# A nanobody against ribosomal protein uS5 alanine N-acetyltransferase

The surface our nanobody covers is a helical face flanked by loops from both ends of the target, the [ribosomal protein uS5]-alanine N-acetyltransferase of Pseudomonadota. Every structure and outcome here comes from prediction, not measurement.

Target: MNPLFPTHGITTERLTLHAAHPRHAQDLQTHLVQNRAYLQPWEPTRDDDFFELGAITQRLEAMAEKTTSGEALHLLILRDDRIIGSCNFSNIVRGAFEACHLGYALDETAQGQGLMRQALSAAIDYVFAEMKLHRIMANYRPENQRSARLLERLGFEREGHARAYLKINGVWADHVLTSLINPTNGDA

Starting nanobody: EVQLLESGGGEVQPGGSLRLSCAASGFTLRTYSMSWYRQAPGKQREWVSHIYFTGTTLYAESVKGRFTISRDNAKNTLYLQMSSLRAEDTAVYYCARARIGNIRTADVWGQGTLVTVKP

Predicted starting complex, target first:
């Protein structure tokens, strides 16, 4: 059974995580446009249509549908009611796999304050305790030292190296493969 | 039965230190996020500290830098190391298993242990 994500979000010391929804379209557009250059080196190539409000609204609608169905969990990270980033658990596969992939991004101005560690800790608690997933995979480019340190602090362990894993900024990029295993004995 | 049992409270001089313990039974402590709370006489219970299962720790501003939350998974025990204690830290301290979605709520509570910082 896929649990309903709390309508008021989940909270940390300084942040609130909300399920992505079309009502966030304008605020998300502002966040994406303002951070485009900062995030581009670590993300798949995006054309200008990606940043249009109509396209953003459509993606938010799809994200909300997938979150409701349990195919993904798409979260926006808010501080003082402003979007400062996102975290996304995608490719949720049940049955013998019970796993997903984690991607995340944070505004340039929000870096270096421990905010992503707080956000991911809260989100991972939800994914393991409420959604009952067994395994979260998080992959990063080898040169992304910030992600490497963050994932290590969260308890992710390196499993390998994926050749030409994603096309980022026009180039097929290798990634370091990591995972985090739910410590629960499967009581649910 | 799921239970939490606090210990280690007592009287201490200002500037002193205490280590509170919280023994968990009926569940594996390391698989949950855990919190400490406190309640001073005549006041509402307030959140003090939180530890996510990932090991990430959070602190109320009033105790930041003076208190340290930790756990020993082998002993199934949560700890609160308190240093530089002040009169306003006098309270009954509670261990709690946090509810998902709000670090300031809990679904299992201990009975509490009294900490008194002498005037």
């Amino acid at each position: 059974m896929n649990p309903l994500f709390p309508t008021h979000g989940i909270t940390t010391e300084r942040l609130t995580l909300h399920a992505a929804h079309p009502r966030h379209a304008q605020d998300l557009q502002t966040h994406l446009v303002q951070n485009r250059a900062y995030l581009q080196p670590w993300e798949p190539t995006r054309d200008d249509d990606f940043f249009e409000l109509g396209a953003i609204t459509q993606r938010l609608e799809a994200m909300a549908e997938k979150t409701t169905s349990g195919e993904a969990l798409h979260l926006l990270i808010l501080r003082d009611d402003r979007i400062i980033g996102s975290c996304n658990f995608s490719n949720i596969v049940r049955g013998a796999f019970e796993a997903c992939h984690l991607g995340y991004a944070l505004d340039e101005t929000a870096q270096g304050q421990g905010l992503m560690r707080q956000a991911l800790s809260a989100a991972i608690d939800y994914v393991f305790a409420e959604m009952k997933l067994h395994r979260i995979m998080a992959n990063y480019r080898p040169e992304n030292q910030r992600s490497a340190r963050l994932l290590e602090r969260l308890g992710f362990e390196r499993e390998g190296h994926a050749r030409a894993y994603l096309k980022i900024n026009g180039v097929w990029a290798d990634h370091v493969l990591t995972s985090l295993i739910n410590p629960t004995n499967g009581d649910a | 039965e799921v239970q939490l049992l606090e210990s280690g409270g007592g009287e201490v001089q200002p500037g002193g230190s205490l280590r509170l313990s919280c023994a968990a039974s009926g569940f594996t402590l390391r698989t949950y996020s855990m919190s400490w709370y406190r309640q001073a006489p005549g006041k509402q219970r307030e959140w003090v500290s939180h530890i996510y299962f990932t090991g990430t720790t959070l602190y109320a501003e009033s105790v930041k830098g003076r208190f340290t939350i930790s756990r020993d998974n082998a002993k199934n025990t949560l700890y609160l190391q308190m240093s530089s204690l002040r009169a306003e830290d006098t309270a009954v301290y509670y261990c709690a298993r946090a509810r998902i979605g709000n670090i300031r709520t809990a679904d299992v509570w201990g009975q509490g242990t009294l900490v008194t910082v002498k005037p």

Numbering runs sequentially along each chain, not by an antibody scheme. Each mutant is made from, and compared with, the best binder so far: the baseline.

## CDR3 and the N-terminal loop

Problem: Binder Ile100 rests on target Asp125, Tyr126, Ala129 and Glu130, while binder Asn102 grazes target Thr11. Is tyrosine in place of Ile100, with aspartate in place of Asn102, harmful or helpful?

Solution: Helpful, the prediction says, and this becomes the baseline. The tyrosine spans target Pro6, Ile10, Tyr126 and Glu130, and binder Asp102 and Ile103 hydrogen-bond to target Thr11's backbone. The pair probably fastens CDR3 along this loop.

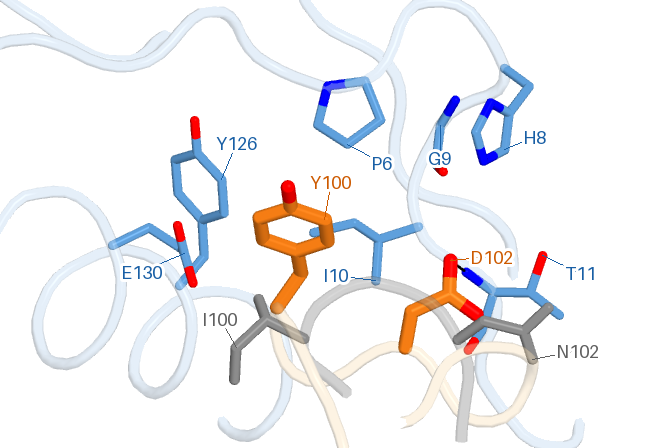
Tyrosine and aspartate (orange) in place of Ile100 and Asn102 (gray), with target Pro6, Ile10, Thr11 and Tyr126 (blue). In every panel, a dashed line is a polar contact in that particular model; the text follows the consensus of the predictions, so the two can differ.

## CDR2 and the helical face

Problem: Binder Tyr52 lies against target Ser121 and Ala122. Does leucine in its place hurt binding?

Solution: Yes, predicted binding suffers badly, so tyrosine stays. The mutant cannot be placed reliably, leaving no contacts to interpret.

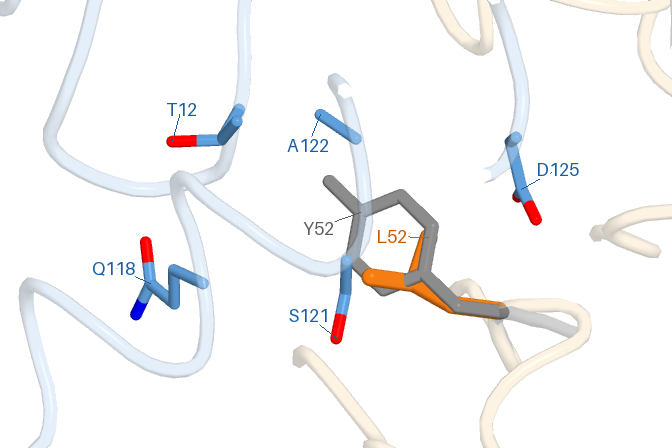
Leucine in place of Tyr52, laid onto the baseline's pose near target Ser121 and Ala122.

Problem: Binder Phe53 touches target Ile124, Asp125, Phe128 and Pro183; binder Thr56 hydrogen-bonds to target Arg117 and Ser121. True or false: leucine in place of Phe53, with phenylalanine in place of Thr56, changes binding very little?

Solution: True, as computed, and the baseline stands. Leucine gains a backbone hydrogen bond to target Asp125; phenylalanine forfeits threonine's bonds but touches target Arg117 and Gln118. Gains and losses may cancel.

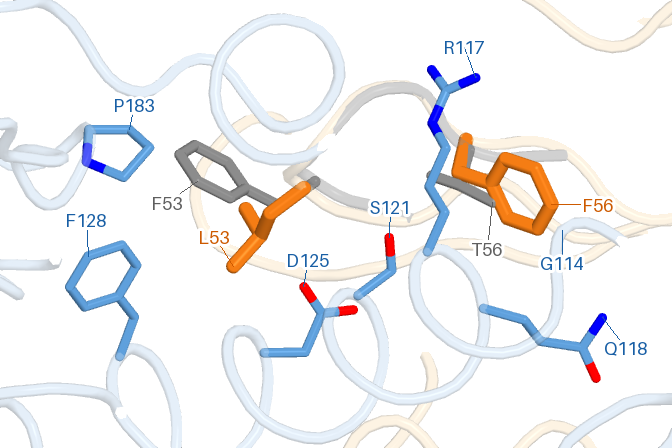
Leucine and phenylalanine in place of Phe53 and Thr56, with target Arg117, Asp125 and Phe128.

## Around target Thr11 to Glu13

Problem: Binder Ile103 touches target Thr11 and Thr12, pairing backbones with the former. Would you say methionine in its place pushes affinity up or down?

Solution: Down, by prediction, so isoleucine stays. Methionine reaches target Glu13 but loses the backbone hydrogen bond, which perhaps matters more than reach.

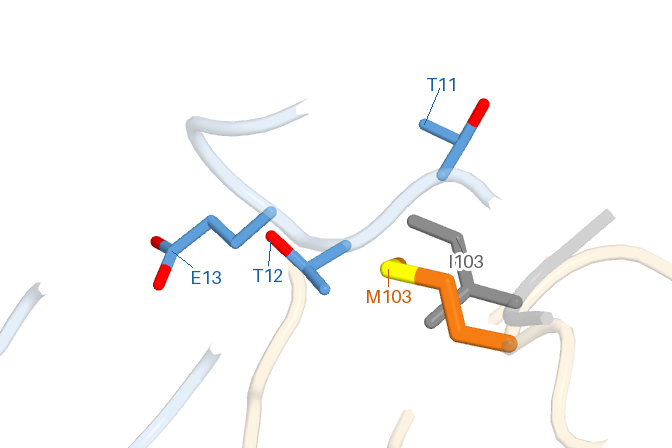
Methionine in place of Ile103, beside target Thr11, Thr12 and Glu13.

Problem: Binder Leu58 contacts target Thr12, Glu13 and Gln118. Is serine in its place harmful or helpful?

Solution: Helpful, as modelled, and serine joins the baseline. It touches only target Glu13, which gains a hydrogen bond from binder Tyr59's backbone. Farther off, binder Gly101 and Arg104 gain bonds to target Asp125 and Gly9, respectively. A small polar residue plausibly suits this polar patch.

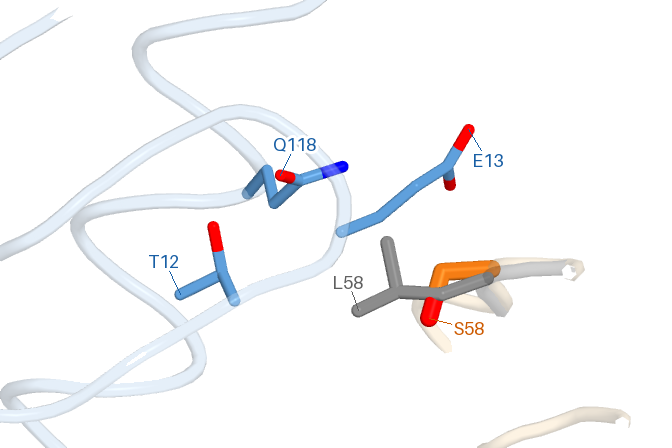
Serine in place of Leu58, near target Thr12, Glu13 and Gln118.

Problem: The backbones of binder Tyr59 and Gly101 hydrogen-bond to target Glu13 and Asp125, respectively. Does tryptophan in place of Tyr59, with glutamate in place of Gly101, hurt binding?

Solution: Yes, the predicted damage is large, and neither is kept. Glutamate pairs backbones with target Thr11, but both earlier bonds vanish, as do binder Lys64's salt bridge to target Glu13 and binder Asp102's bond to target Thr11. Either replacement could be responsible.

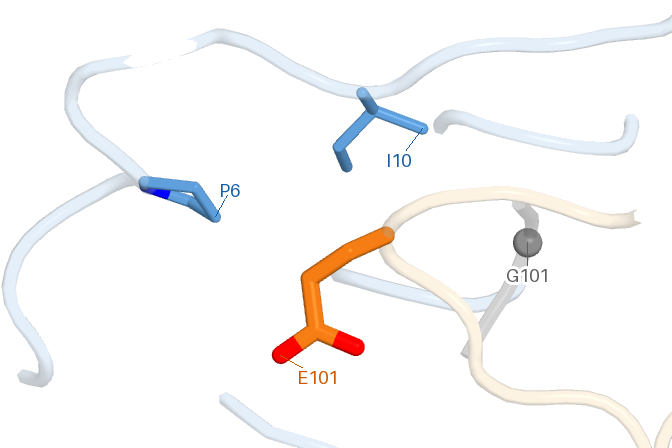
Glutamate in place of Gly101 near target Pro6 and Ile10, with the baseline laid onto the new pose.

## Over target Ser121 and Ala122

Problem: Binder Tyr52 still covers target Ser121 and Ala122. True or false: valine in its place hardly changes binding?

Solution: False; predicted binding deteriorates sharply, and we keep tyrosine. Valine touches target Ser121 and Asp125 but misses Ala122, and probably cannot cover the helix as a broad ring does.

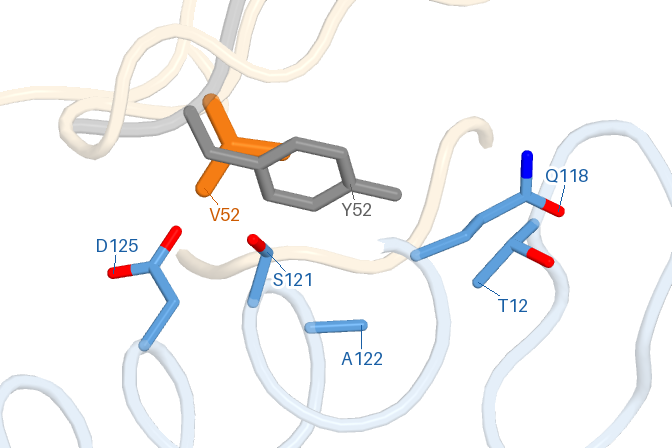
Valine in place of Tyr52, with target Ser121, Ala122 and Asp125.

Problem: What about glycine in place of that same Tyr52: does affinity go up or down?

Solution: Far down, by computation, so the baseline holds. Glycine only brushes target Asp125, and neighboring contacts reshuffle, costing binder Thr54 its bond to target Ser121. Again the missing ring seems the likely cause.

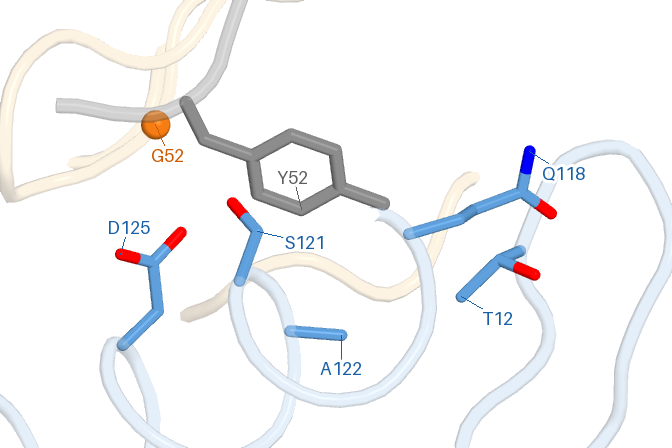
Glycine in place of Tyr52, with target Ser121, Ala122 and Asp125.

## The flanking loops

Problem: Binder Thr31 sits against target Pro183 and Thr184. Is tyrosine in its place harmful or helpful?

Solution: Neither, the prediction suggests, and threonine stays. The ring meets the same two residues, so its bulk apparently adds little.

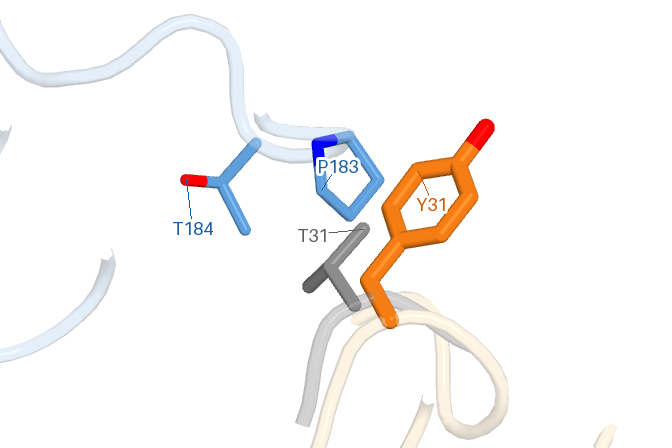
Tyrosine in place of Thr31, beside target Pro183 and Thr184.

Problem: Binder Asp102 touches target Ile10 and Thr11, hydrogen-bonding to the latter's backbone. Does glutamine in its place hurt binding?

Solution: Yes, severely in the model, so it is dropped. Glutamine bonds to target His8 instead, and binder Arg104 loses its hold on target Gly9 and Thr11. The longer, neutral side chain may disturb CDR3's alignment.

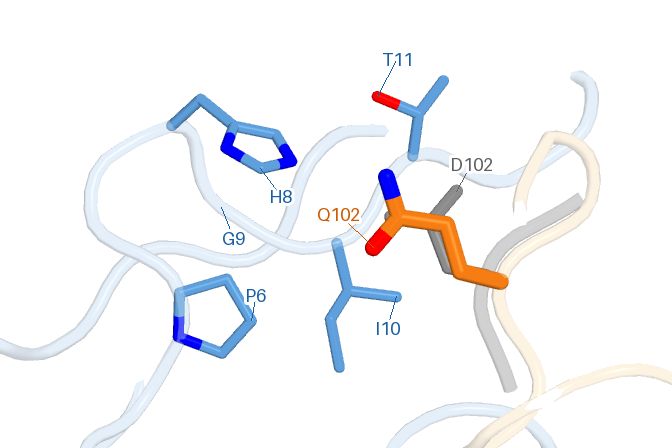
Glutamine in place of Asp102, with target His8, Ile10 and Thr11.

Problem: True or false: serine in place of that same Asp102 leaves binding much as it is?

Solution: False; computed binding deteriorates, though less than with glutamine, and aspartate stays. Serine preserves the bond to target Thr11, but binder Arg104 loses its bond to target Gly9. Aspartate's charge may help organize this network.

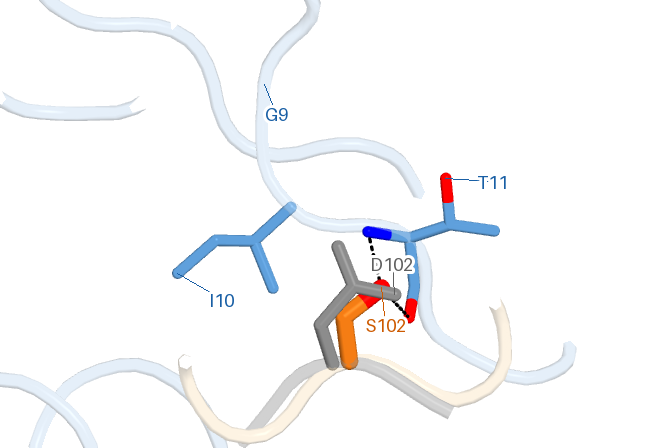
Serine in place of Asp102, with target Gly9, Ile10 and Thr11.

Problem: Return to binder Thr31, against target Pro183 and Thr184. In your opinion, does isoleucine in its place raise or lower affinity?

Solution: Neither, as predicted, and the baseline is unchanged. Isoleucine keeps both contacts while a few others shift, suggesting a tolerant edge position.

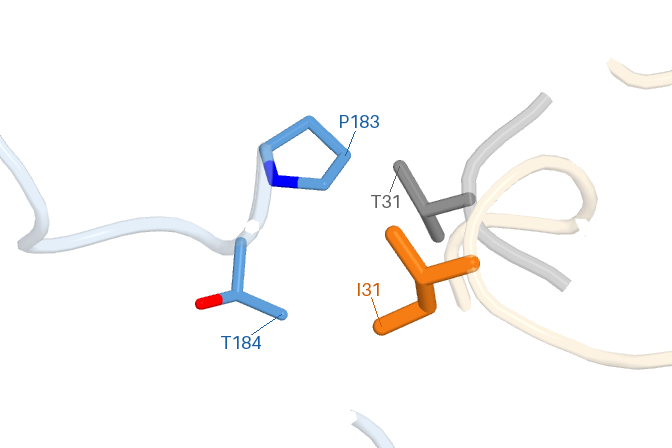
Isoleucine in place of Thr31, beside target Pro183 and Thr184.

## From loop to helix

Problem: Binder Tyr100 spans target Pro6, Ile10, Tyr126 and Glu130; binder Ile103 lies along target Thr11 and Thr12. Is valine in place of Tyr100, with leucine in place of Ile103, harmful or helpful?

Solution: Harmful, by prediction, and neither carries forward. Leucine retains the backbone pairing, but valine reaches only target Glu130, and binder Gly101 and Asp102 lose hydrogen bonds. Losing the ring is a plausible cause, though the replacements are not tested separately.

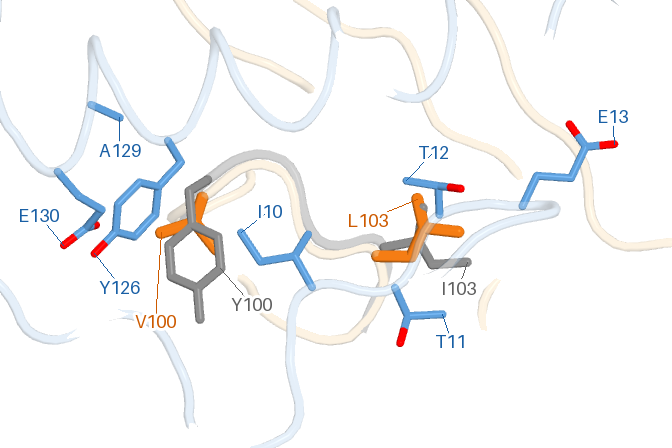
Valine and leucine in place of Tyr100 and Ile103, with target Thr11, Thr12, Tyr126 and Glu130.

Problem: Binder Asp102 holds target Ile10 and Thr11. Does arginine in its place hurt binding?

Solution: Yes, modelled binding falls steeply, so aspartate remains. Arginine merely skims the loop, and binder Ile103 loses its backbone bond to target Thr11. Greater length and reversed charge may both contribute.

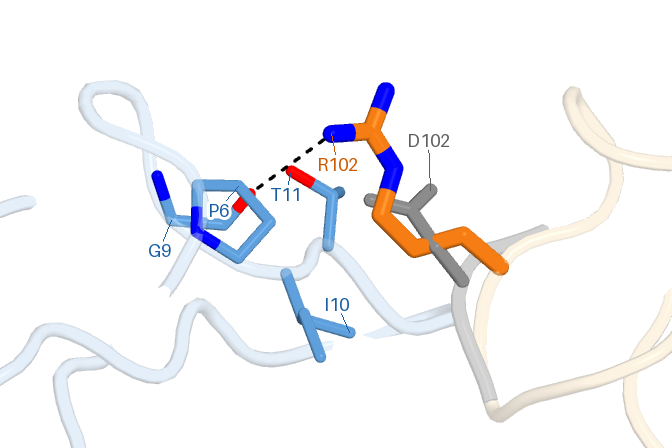
Arginine in place of Asp102, near target Pro6, Gly9, Ile10 and Thr11.

Problem: Binder Gly101's backbone bonds to target Asp125. True or false: aspartate in place of Gly101 makes little difference to binding?

Solution: False; expected binding weakens, and glycine stays. Aspartate bonds to target His8 and Thr11 instead, while binder Tyr100 loses target Ile10. Repulsion from target Asp125 may shift CDR3, which would also fit the earlier glutamate mutant.

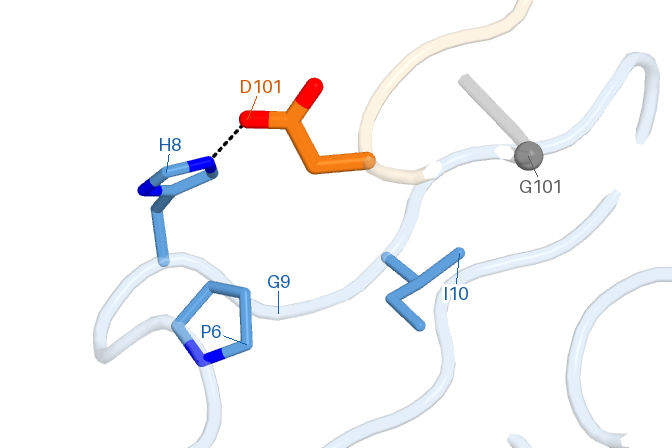
Aspartate in place of Gly101 near target His8 and Ile10, with the baseline laid onto the new pose.

Problem: Binder Phe53 contacts target Ile124, Asp125, Phe128 and Pro183. Which way do you think leucine in its place, alone, pushes affinity?

Solution: Up, the prediction says, and leucine is kept. It touches target Asp125 and Phe128 and bonds to the former through its backbone, while binder Tyr52 and Thr54 gain contact with target Asp125 and Ile124, respectively. Less bulk may let CDR2 settle against the helix. Phenylalanine at binder position 56 possibly masks this benefit in the earlier pair, though that mutant also lacks Ser58.

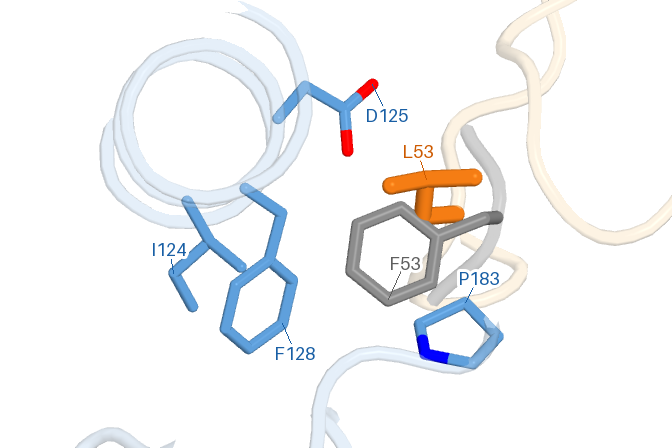
Leucine in place of Phe53, with target Ile124, Asp125, Phe128 and Pro183.

## The whole interface

The best design carries Leu53, Ser58, Tyr100 and Asp102. Its interface is confidently modelled, and it is predicted to bind far better than the starting nanobody.

Final nanobody: EVQLLESGGGEVQPGGSLRLSCAASGFTLRTYSMSWYRQAPGKQREWVSHIYLTGTTSYAESVKGRFTISRDNAKNTLYLQMSSLRAEDTAVYYCARARYGDIRTADVWGQGTLVTVKP

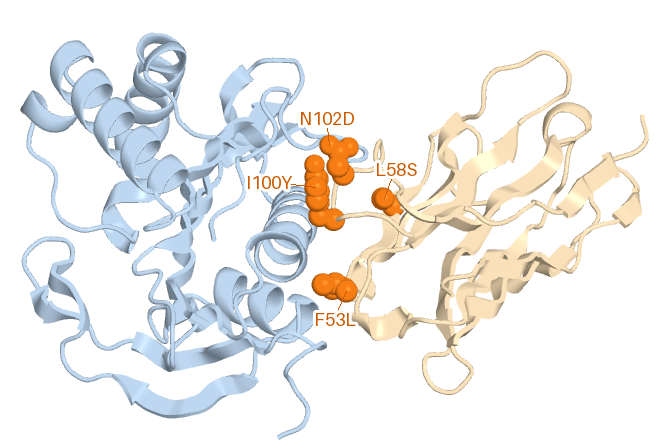
The final complex, with the target pale blue, the binder pale orange and the replaced side chains as orange spheres.

What does this target want? On its helical face, the predictions favor a binder with tyrosine's ring at 52 and leucine at 53, beside hydrogen-bonding threonines at 54 and 56. Near target Glu13, they favor a small polar residue at binder position 58, with binder Lys64's salt bridge intact. Along the N-terminal loop, they favor a CDR3 with tyrosine at 100 bridging loop and helix, glycine at 101, short acidic aspartate at 102, and isoleucine at 103 pairing backbones with the target.

Binder position 31 tolerates both larger residues tried. The predictions argue against shrinking Tyr52, putting an acid at 101, exchanging Asp102 for a neutral or positive residue, or placing methionine at 103.